The target is the DUF3802 domain-containing protein from Oceanospirillales, and the binder is a nanobody.

Target sequence: MNNSSIADVIEIICELSKILDDVYWEANSCEEKDRVYNLASILNAEFIELSKVSVQDHHFNYEVISVSQEALKQALTLFQQQVPKQVRRQTTLSRLNATLHQLIVALTT

Starting binder sequence, the first running best: QVQLQESGGGLVQPGGSLRLSCAASGTIFFLHSWGWYRQAPGKERELVASIDSSGSTNYAESVEGRFTISRDNVKNTLYLQMNSLKPEDTAMYYCRDEKYDSWGQGTQVTVSS

Co-folded model of the target and the binder:
């Protein structure tokens, strides 16, 4: 049960990106915005690579394409430690925590 | 907040070309759909071209084949290449962040013989 499909991860990345846009919009400082922008950029690069995968292959197990799996895990872990503390709206925070957790779990072997 | 600055407008003869730019800040540019709109005197603002986050484009019939929308996600800039310009293309041109319904101040394009 540790392996997520490519289809699952595409959905998780899409949802997380929408949440990050809201977190960015709500942020009050350049430092806060930069942290969100950096993760959003990493996810965008991965999404672009995933969008090149044939729909027929979306049922296969996900493997990170654009960067090393370790680099993506590290970026997500660092973000999880820092950014939820700056999120002020409870609905945004709940969505962020849930979706961020889903992606981290999808990367755990 | 979103800040949008259009540039590249001017006076040009029929058949000429212009390239409009829209520099964006205060938004995650690459996550949004973007559009160019225009408003001629006495008319309603109309969609000219749009581009989504995947790069898919849509054009008004009156400009298809002559105008090209593009985006540079590194420079956070939206472009409109305008070729084979006609007098009816004369208008104020605006860029728009479609997610937040944010507009720039506009850049004037005037096509006259």
């Amino acid at each position: 049960m540790n392996n997520s499909s490519i289809a699952d991860v595409i959905e998780i990345i899409c949802e997380l990106s929408k949440i990050l846009d809201d977190v960015y919009w709500e942020a009050n400082s350049c430092e806060e915005k930069d942290r969100v922008y950096n993760l959003a950029s990493i996810l965008n690069a991965e999404f672009i690579e995933l969008s090149k995968v044939s729909v027929q292959d979306h049922h296969f197990n996900y493997e990170v394409i654009s960067v090393s799996q370790e680099a993506l895990k590290q970026a997500l872990t660092l973000f999880q430690q820092q950014v939820p503390k700056q999120v002020r709206r409870q609905t945004t925070l709940s969505r962020l925590n849930a979706t961020l957790h889903q992606l981290i779990v999808a990367l755990t072997t | 907040q979103v800040q949008l600055q259009e540039s590249g407008g001017g006076l040009v003869q029929p058949g000429g070309s212009l390239r409009l730019s829209c520099a964006a800040s205060g938004t995650i540019f690459f996550l949004h759909s973007w559009g160019w709109y225009r408003q001629a005197p006495g008319k309603e603002r109309e969609l000219v071209a749009s581009i989504d986050s995947s790069g898919s484009t849509n054009y008004a019939e009156s400009v298809e084949g002559r105008f090209t929308i593009s985006r540079d996600n590194v420079k956070n800039t939206l472009y409109l290449q305008m070729n084979s310009l006609k007098p009816e293309d004369t208008a104020m041109y605006y860029c728009r962040d479609e997610k937040y319904d944010s507009w720039g101040q506009g850049t004037q394009v005037t096509v006259s013989s």

Residues are numbered sequentially along each chain. Every structure and outcome below is a model's prediction, and none has been tested by experiment.

### Ser28 and His100

What happens with serine in place of Ile28 and histidine in place of Tyr100? In the first binder loop, Ile28 lies against the target's Tyr24 and Tyr37; in the third loop, Tyr100 covers the target's Trp25.

The predicted effect is strongly negative, and the starting design remains the running best. The model finds no reliable placement for either new residue. Serine is smaller and more polar than isoleucine, which probably suits two aromatic neighbors less well, but the two mutations can't be separated.

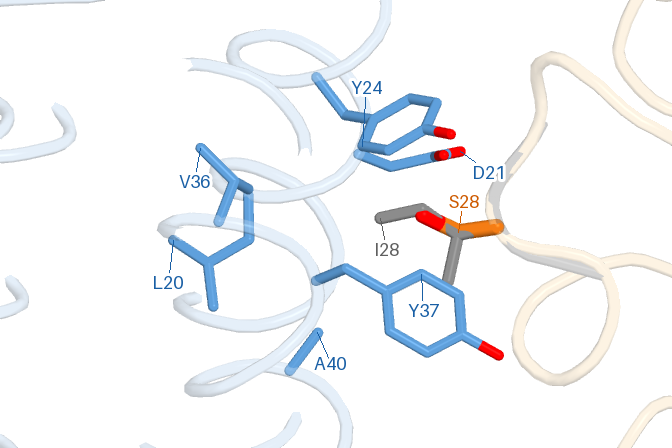
Serine (orange) in place of Ile28 (gray), laid onto the earlier pose, near the target's Tyr24 and Tyr37 (blue). The close-ups each come from a single predicted structure, whose polar contacts are dashed; the text counts only contacts that most of the models share.

### Ala28 and Asn30

Suppose alanine takes the place of Ile28 while asparagine takes the place of Phe30. Ile28 touches the target's Tyr24 and Tyr37, and Phe30 sits among the target's Tyr37, Ala40, Ser41 and Asn44. Can smaller side chains hold this patch?

This variant underperforms in silico by a wide margin, so the running best stays. Neither residue is placed with confidence. Both mutations give up nonpolar bulk, a likely reason for the loss, though their shares are unknown.

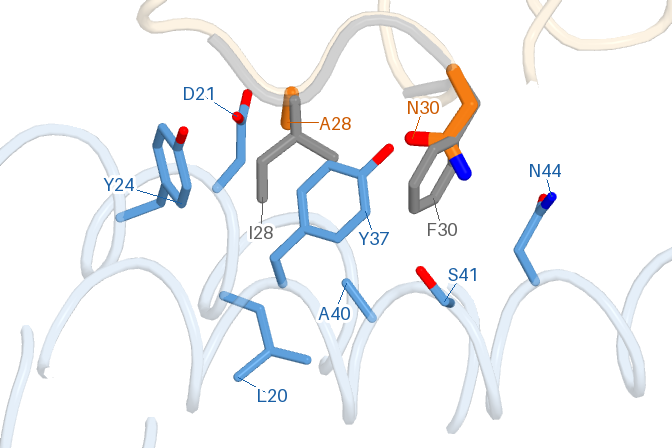
Alanine in place of Ile28 and asparagine in place of Phe30, laid onto the earlier pose, near the target's Tyr24, Tyr37, Ala40, Ser41 and Asn44.

### Glu28 and Val31

Now glutamate stands in place of Ile28, and valine in place of Leu31. Ile28 still contacts the target's Tyr24 and Tyr37, while Leu31 rests on the target's Asp21. Does a negative charge fit here?

The pair is predicted to be highly damaging and is not kept. The modelled position of both residues is too uncertain to read. Glutamate brings its charge into an area that includes Asp21, also negative, so repulsion may contribute; valine's part stays open.

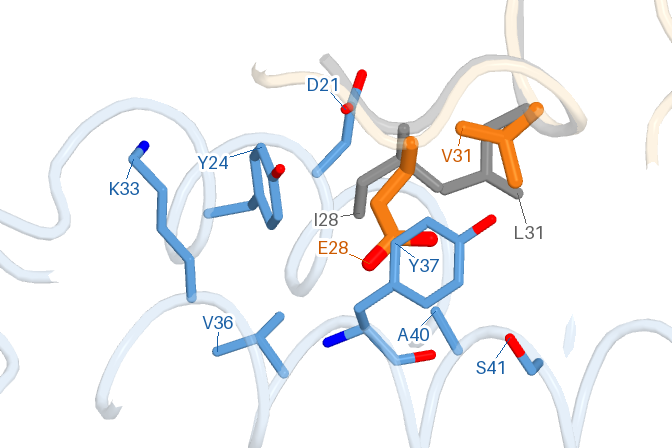
Glutamate in place of Ile28 and valine in place of Leu31, laid onto the earlier pose, near the target's Asp21, Tyr24 and Tyr37.

### Ile32

His32, also in the first loop, both packs against the target's Asp21 and hydrogen-bonds to it. What if isoleucine sits there in place of His32?

This single mutation is predicted to make binding much weaker, and the running best is unchanged. Isoleucine gets no trustworthy position. Its side chain cannot hydrogen-bond, so the likely cost is a polar partner for Asp21.

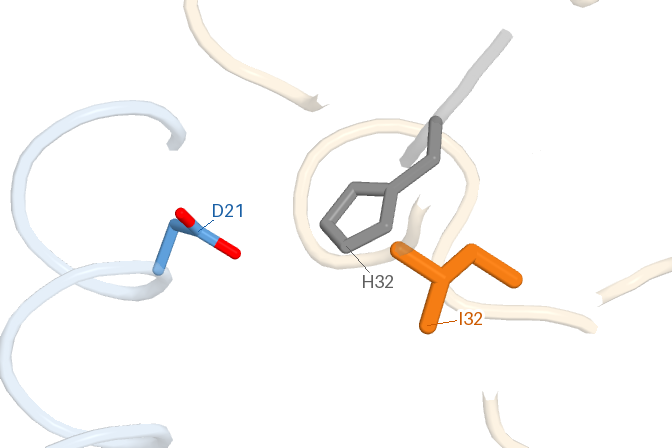
Isoleucine in place of His32, near the target's Asp21.

### Val27 and Phe28

Could more nonpolar surface help? This variant has valine in place of Thr27, which only grazes the target's Tyr24, and phenylalanine in place of Ile28, which packs against the target's Tyr24 and Tyr37.

In silico it falls far short of the running best, which carries on. With no dependable placement for either residue, the contacts don't explain why. Phenylalanine is larger than isoleucine and may not fit the same space, but valine could share the blame.

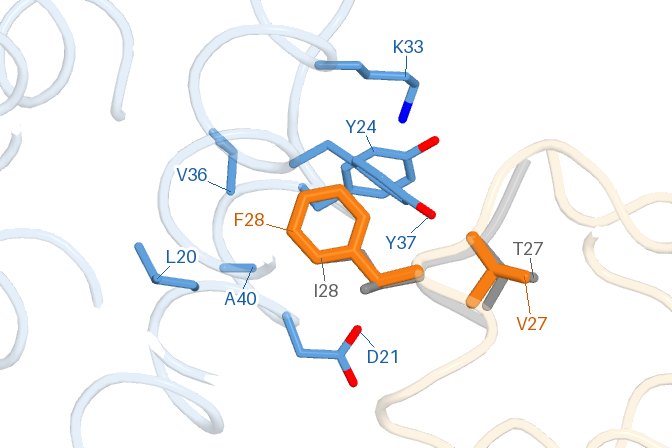
Valine in place of Thr27 and phenylalanine in place of Ile28, laid onto the earlier pose, near the target's Tyr24 and Tyr37.

### Ala26 and Leu99

Here alanine comes in place of Gly26, which makes only slight contact with the target's Tyr24 and Trp25, and leucine in place of Lys99. That third-loop lysine forms a salt bridge with the target's Asp21. How much does the charge matter?

The predicted effect is negative and large; the variant is dropped. Neither new residue is confidently placed. Leucine has no charge to offer Asp21, a plausible cause, although the alanine was not tested apart from it.

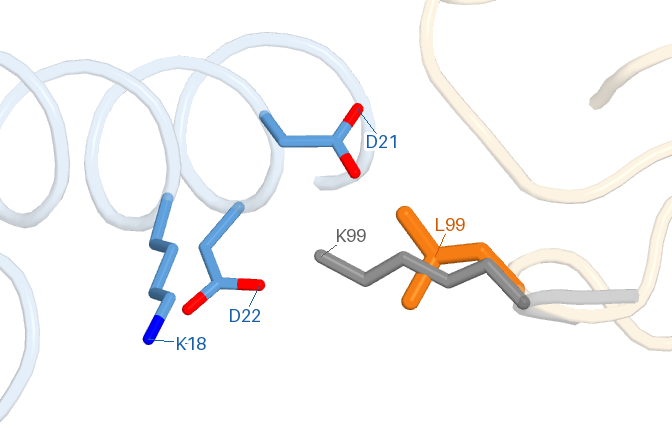
Leucine in place of Lys99, laid onto the earlier pose, near the target's Asp21.

### Ser27 and Asp100

What if serine replaces Thr27, with its faint contact to the target's Tyr24, and aspartate comes in place of Tyr100, which covers the target's Trp25?

The variant is predicted to bind more weakly, a plain loss though not among the most severe, and the running best holds. Both new residues lack a confident position. Aspartate gives up an aromatic ring and adds negative charge close to the target's own Asp21, which may explain the drop; the serine is a milder change, but its effect is not isolated.

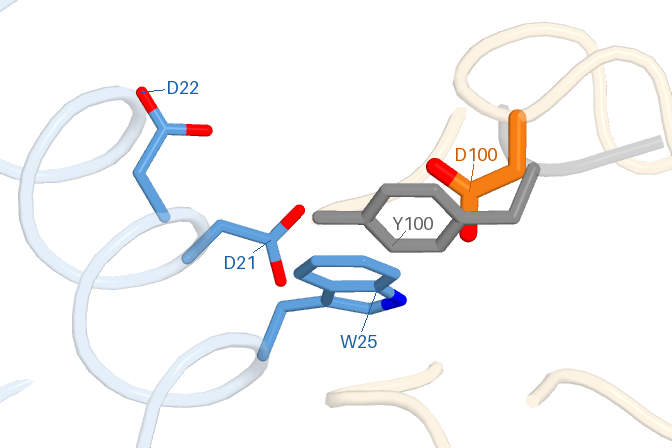
Aspartate in place of Tyr100, near the target's Asp21, Asp22 and Trp25.

### Trp30 and Val31

Tryptophan now goes in place of Phe30, which touches the target's Tyr37, Ala40, Ser41 and Asn44. Valine goes in place of Leu31, which rests on the target's Asp21. Is there room for a larger ring?

This variant outperforms the starting design in silico, a clear gain, and becomes the running best. Trp30 keeps all four of the old contacts, and Val31 touches the target's Ser17 as well as Asp21. Ile28 adds contacts with Asp21 and Ala40, and the backbone of binder Asn73 hydrogen-bonds to the target's Asn44. Tryptophan's larger aromatic surface probably helps, but the credit belongs to the pair.

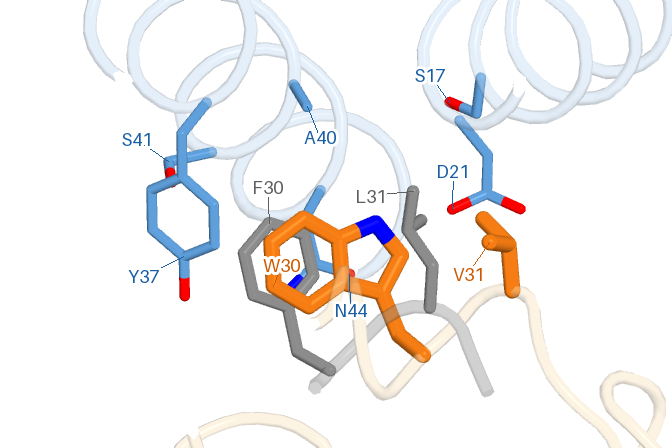
Tryptophan in place of Phe30 and valine in place of Leu31, near the target's Ser17, Asp21, Tyr37, Ala40, Ser41 and Asn44.

### Pro28

In the new running best, Ile28 touches the target's Asp21, Tyr24, Tyr37 and Ala40. Can proline, also nonpolar, stand in place of Ile28?

It is predicted to be very harmful, and the running best stays as it is. The model offers no sure position for the proline. Being nonpolar is evidently not enough; proline's compact, rigid ring probably cannot fill the space as isoleucine does.

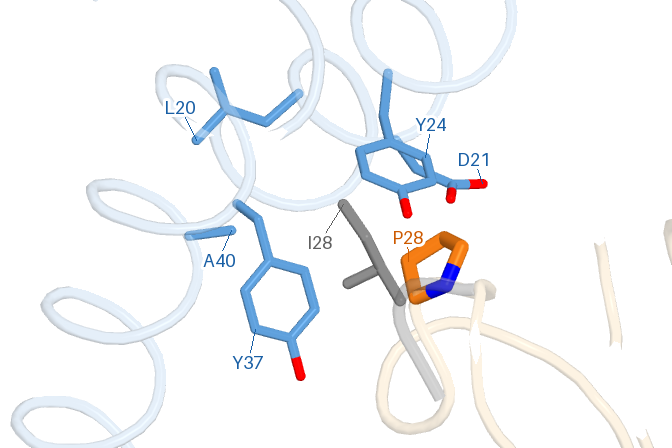
Proline in place of Ile28, laid onto the earlier pose, near the target's Asp21, Tyr24, Tyr37 and Ala40.

### Leu26 and Phe100

Consider leucine in place of Gly26, which lightly touches the target's Tyr24, together with phenylalanine in place of Tyr100, which packs on the target's Trp25. The ring at position 100 survives; only its hydroxyl goes. Is that a small change?

In silico the variant underperforms heavily and is not carried forward. Neither residue has a clear pose. Leucine is far bulkier than glycine and may crowd the loop, but the contacts cannot say which mutation does the harm.

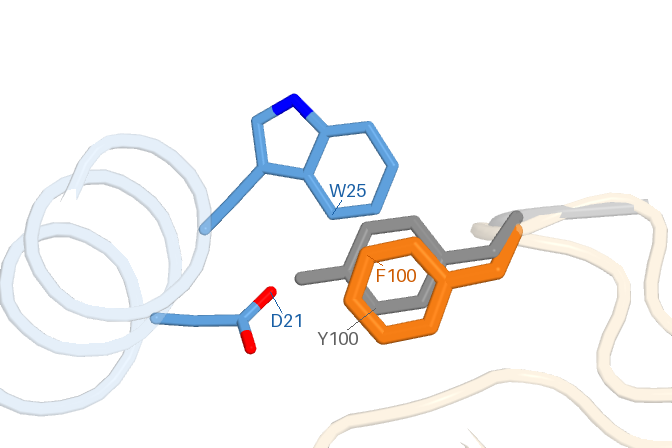
Phenylalanine in place of Tyr100, laid onto the earlier pose, near the target's Asp21 and Trp25.

### Glu30

Trp30 lies against the target's Tyr37, Ala40, Ser41 and Asn44. What does glutamate do in place of Trp30?

This mutation alone is predicted to be severely damaging, so tryptophan stays in the running best. Glutamate's placement is not resolved. It swaps a broad aromatic surface for a charge, and none of those four target residues carries an opposite charge to balance it.

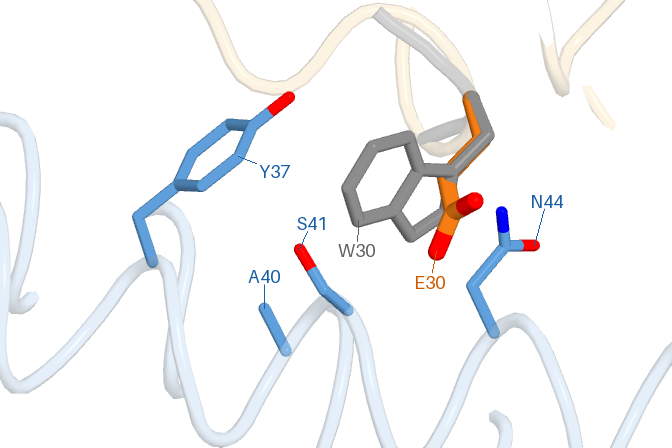
Glutamate in place of Trp30, laid onto the earlier pose, near the target's Tyr37, Ala40, Ser41 and Asn44.

### Thr28 and Lys100

Threonine comes in place of Ile28, which contacts the target's Asp21, Tyr24, Tyr37 and Ala40, and lysine in place of Tyr100, which covers the target's Trp25. Might a positive charge pay off at position 100?

Together they are predicted to weaken binding greatly, and the running best is kept. No confident contacts emerge for either. Threonine's added polarity may suit the spot around Ile28 poorly; whether lysine helps or hurts remains hidden within the pair.

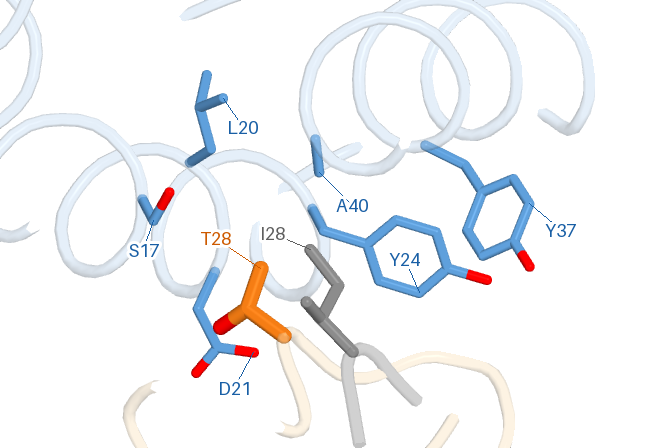
Threonine in place of Ile28, near the target's Asp21, Tyr24, Tyr37 and Ala40.

### Phe30 and Thr31

What if phenylalanine returns in place of Trp30, which touches the target's Tyr37, Ala40, Ser41 and Asn44, while threonine sits in place of Val31, which touches the target's Ser17 and Asp21?

The predicted effect is negative, again by a large margin, and the running best is untouched. Both residues lack a reliable pose. Phenylalanine offers less surface than tryptophan and threonine is more polar than valine; either could matter.

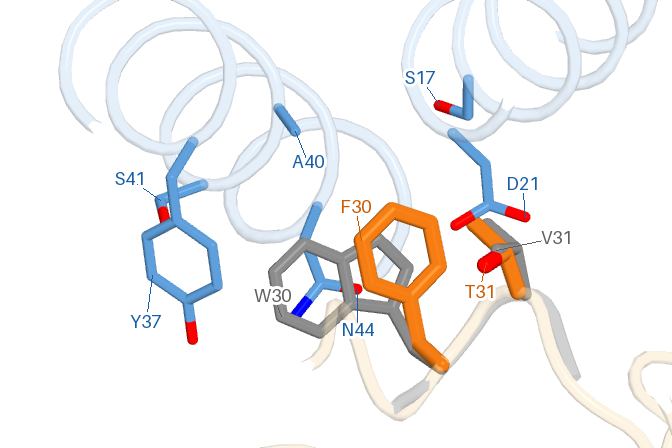
Phenylalanine in place of Trp30 and threonine in place of Val31, laid onto the earlier pose, near the target's Ser17, Asp21, Tyr37, Ala40, Ser41 and Asn44.

### Arg100

Tyr100 covers the target's Trp25, with the acidic Asp21 nearby. What does arginine do in place of Tyr100, as the only mutation?

It is predicted to be strongly advantageous, and this variant becomes the running best. Arg100 still packs on Trp25 and adds a salt bridge to Asp21, plus a hydrogen bond from its side chain to Asp21's backbone. Binder Val2 also touches Trp25, while Ile28 loses its contact with Ala40. The likely reason is opposite charge, gained without giving up Trp25.

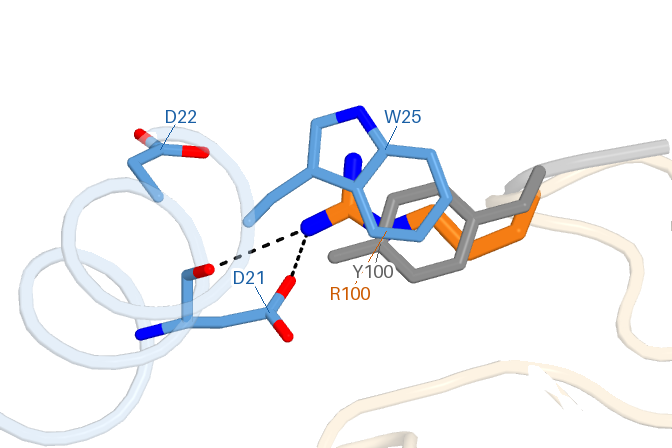
Arginine in place of Tyr100, near the target's Asp21, Asp22 and Trp25.

### Met30

Methionine is nonpolar and flexible. Can it work in place of Trp30, against the target's Tyr37, Ala40, Ser41 and Asn44?

The mutation is predicted to be very harmful, and the running best keeps its tryptophan. Met30 still touches Ala40, Ser41 and Asn44 but loses Tyr37. Ile28 regains Ala40, yet the hydrogen bond from Asn73's backbone to the target's Asn44 disappears. Methionine has no aromatic ring to set against Tyr37, which probably accounts for part of the loss.

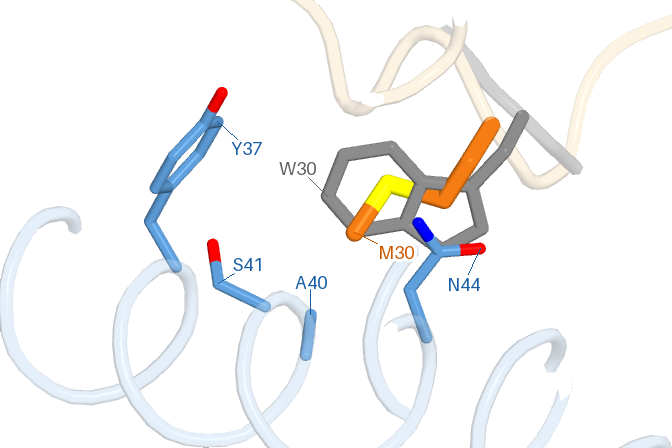
Methionine in place of Trp30, near the target's Tyr37, Ala40, Ser41 and Asn44.

### Tyr31 and Ser100

Next, tyrosine in place of Val31, which touches the target's Ser17 and Asp21, and serine in place of Arg100, which pairs with Asp21 and packs on the target's Trp25. What survives?

Very little, by the model's account: the variant is predicted to bind far more weakly and is set aside. Neither residue is placed with confidence. Serine is short and uncharged, so it cannot replace arginine's salt bridge; the bulkier tyrosine may add to the problem.

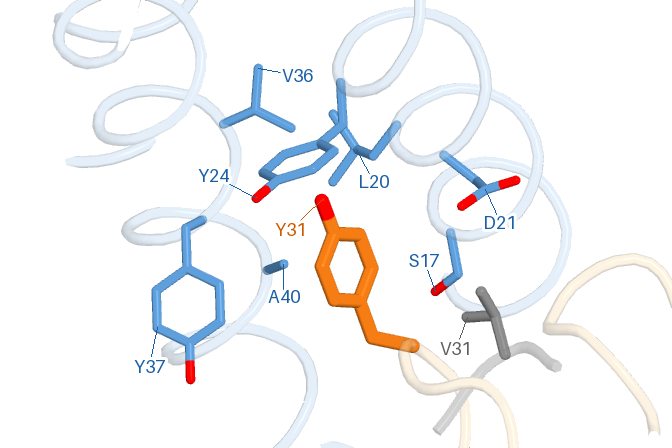
Tyrosine in place of Val31, near the target's Ser17, Asp21, Tyr24 and Tyr37.

### Phe100

Arg100 both packs on the target's Trp25 and pairs with its Asp21. Would an aromatic ring do as well, with phenylalanine in place of Arg100?

Tested alone, it underperforms in silico by a large margin, so arginine remains in the running best. Its position is uncertain. Phenylalanine could in principle suit Trp25, but it has no charge for Asp21, the probable shortfall.

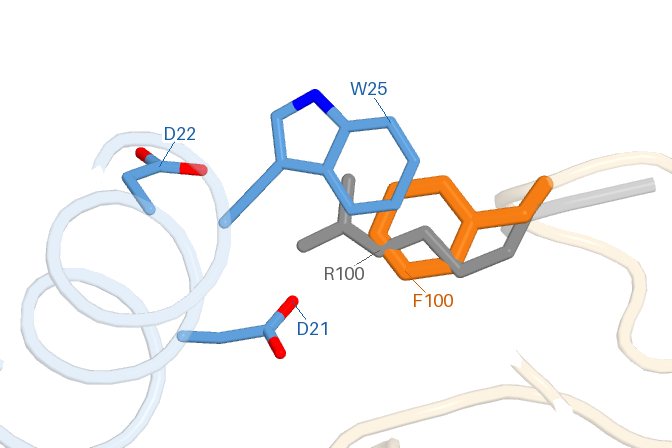
Phenylalanine in place of Arg100, near the target's Asp21, Asp22 and Trp25.

### Phe30 and Thr53

Phenylalanine is again in place of Trp30, which touches the target's Tyr37, Ala40, Ser41 and Asn44. This time its partner is threonine in place of Ser53, a second-loop residue with no steady contact to the target. Does the smaller ring suffice now?

The pair is predicted to be damaging, plainly but less drastically than many, and the running best stands. Phe30 touches Ser17, Ala40 and Asn44, losing Tyr37 and Ser41; Ile28 gains Ala40. Thr53 makes no steady contact either. The smaller ring probably covers less of the patch, though threonine's share is not isolated.

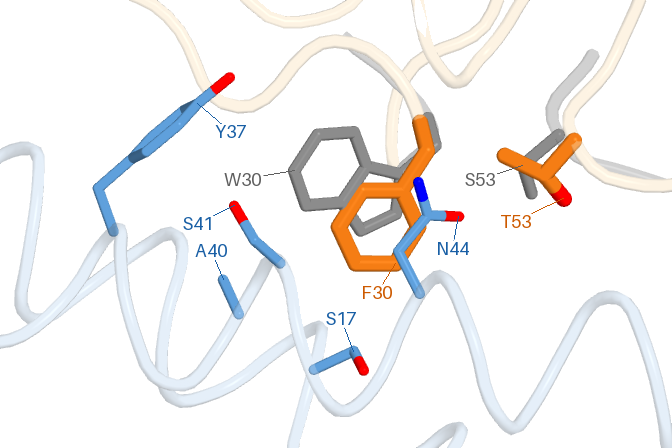
Phenylalanine in place of Trp30 and threonine in place of Ser53, near the target's Ser17, Tyr37, Ala40, Ser41 and Asn44.

### Gln100

Glutamine is polar and fairly long, but neutral. Can it stand in place of Arg100, with its Trp25 packing and its bonds to the target's Asp21?

Predicted binding is much weaker, and the running best is retained. Gln100 keeps the contact with Trp25 but loses both the salt bridge and the hydrogen bond to Asp21. Missing charge is the likeliest cause.

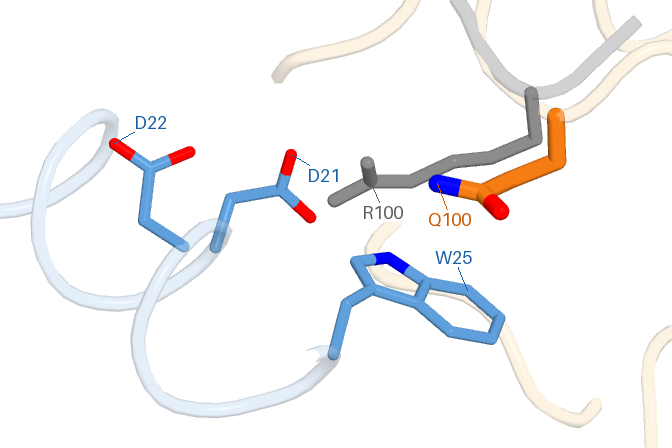
Glutamine in place of Arg100, near the target's Asp21, Asp22 and Trp25.

### What this target wants from a binder

The overall best is the running best at this point: the starting design with Trp30, Val31 and Arg100. It is predicted to be far better than the start.

Final binder sequence: QVQLQESGGGLVQPGGSLRLSCAASGTIFWVHSWGWYRQAPGKERELVASIDSSGSTNYAESVEGRFTISRDNVKNTLYLQMNSLKPEDTAMYYCRDEKRDSWGQGTQVTVSS

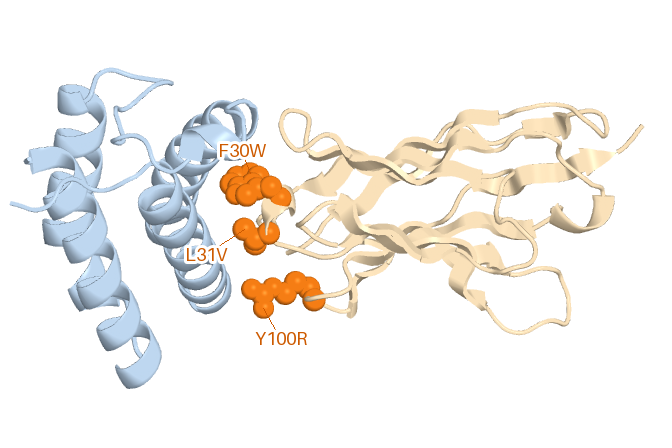
The whole final complex, target in pale blue and binder in pale orange, with the changed side chains Trp30, Val31 and Arg100 as orange spheres.

The predictions favor a binder that joins a nonpolar, aromatic patch to a cluster of contacts around the target's Asp21.

Position 30 meets Tyr37, Ala40, Ser41 and Asn44, and favors a large aromatic side chain. Tryptophan arrived alongside Val31, so its own gain is not isolated, but methionine and glutamate each fail alone in its place. Phenylalanine also loses ground, though only in paired tests.

Position 28 favors isoleucine, against Tyr24 and Tyr37. Proline fails alone; serine, alanine, glutamate, phenylalanine and threonine all fail in pairs, so the case against each is less certain.

Position 100 favors arginine, which reaches both Trp25 and Asp21. Phenylalanine and glutamine each fail alone in its place, so neither a ring nor polarity is enough. Lysine was only tried beside a mutation at position 28, so it remains unsettled.

Position 32 favors histidine, hydrogen-bonded to Asp21, over isoleucine. Lys99 gives Asp21 another positive partner, and its replacement by leucine fails, though only alongside a change at Gly26. Val31 fits beside Trp30, but its separate value is unknown.

What to avoid, then, is negative charge near Asp21, the loss of its polar and positive partners, and smaller or non-aromatic side chains where Trp30 sits.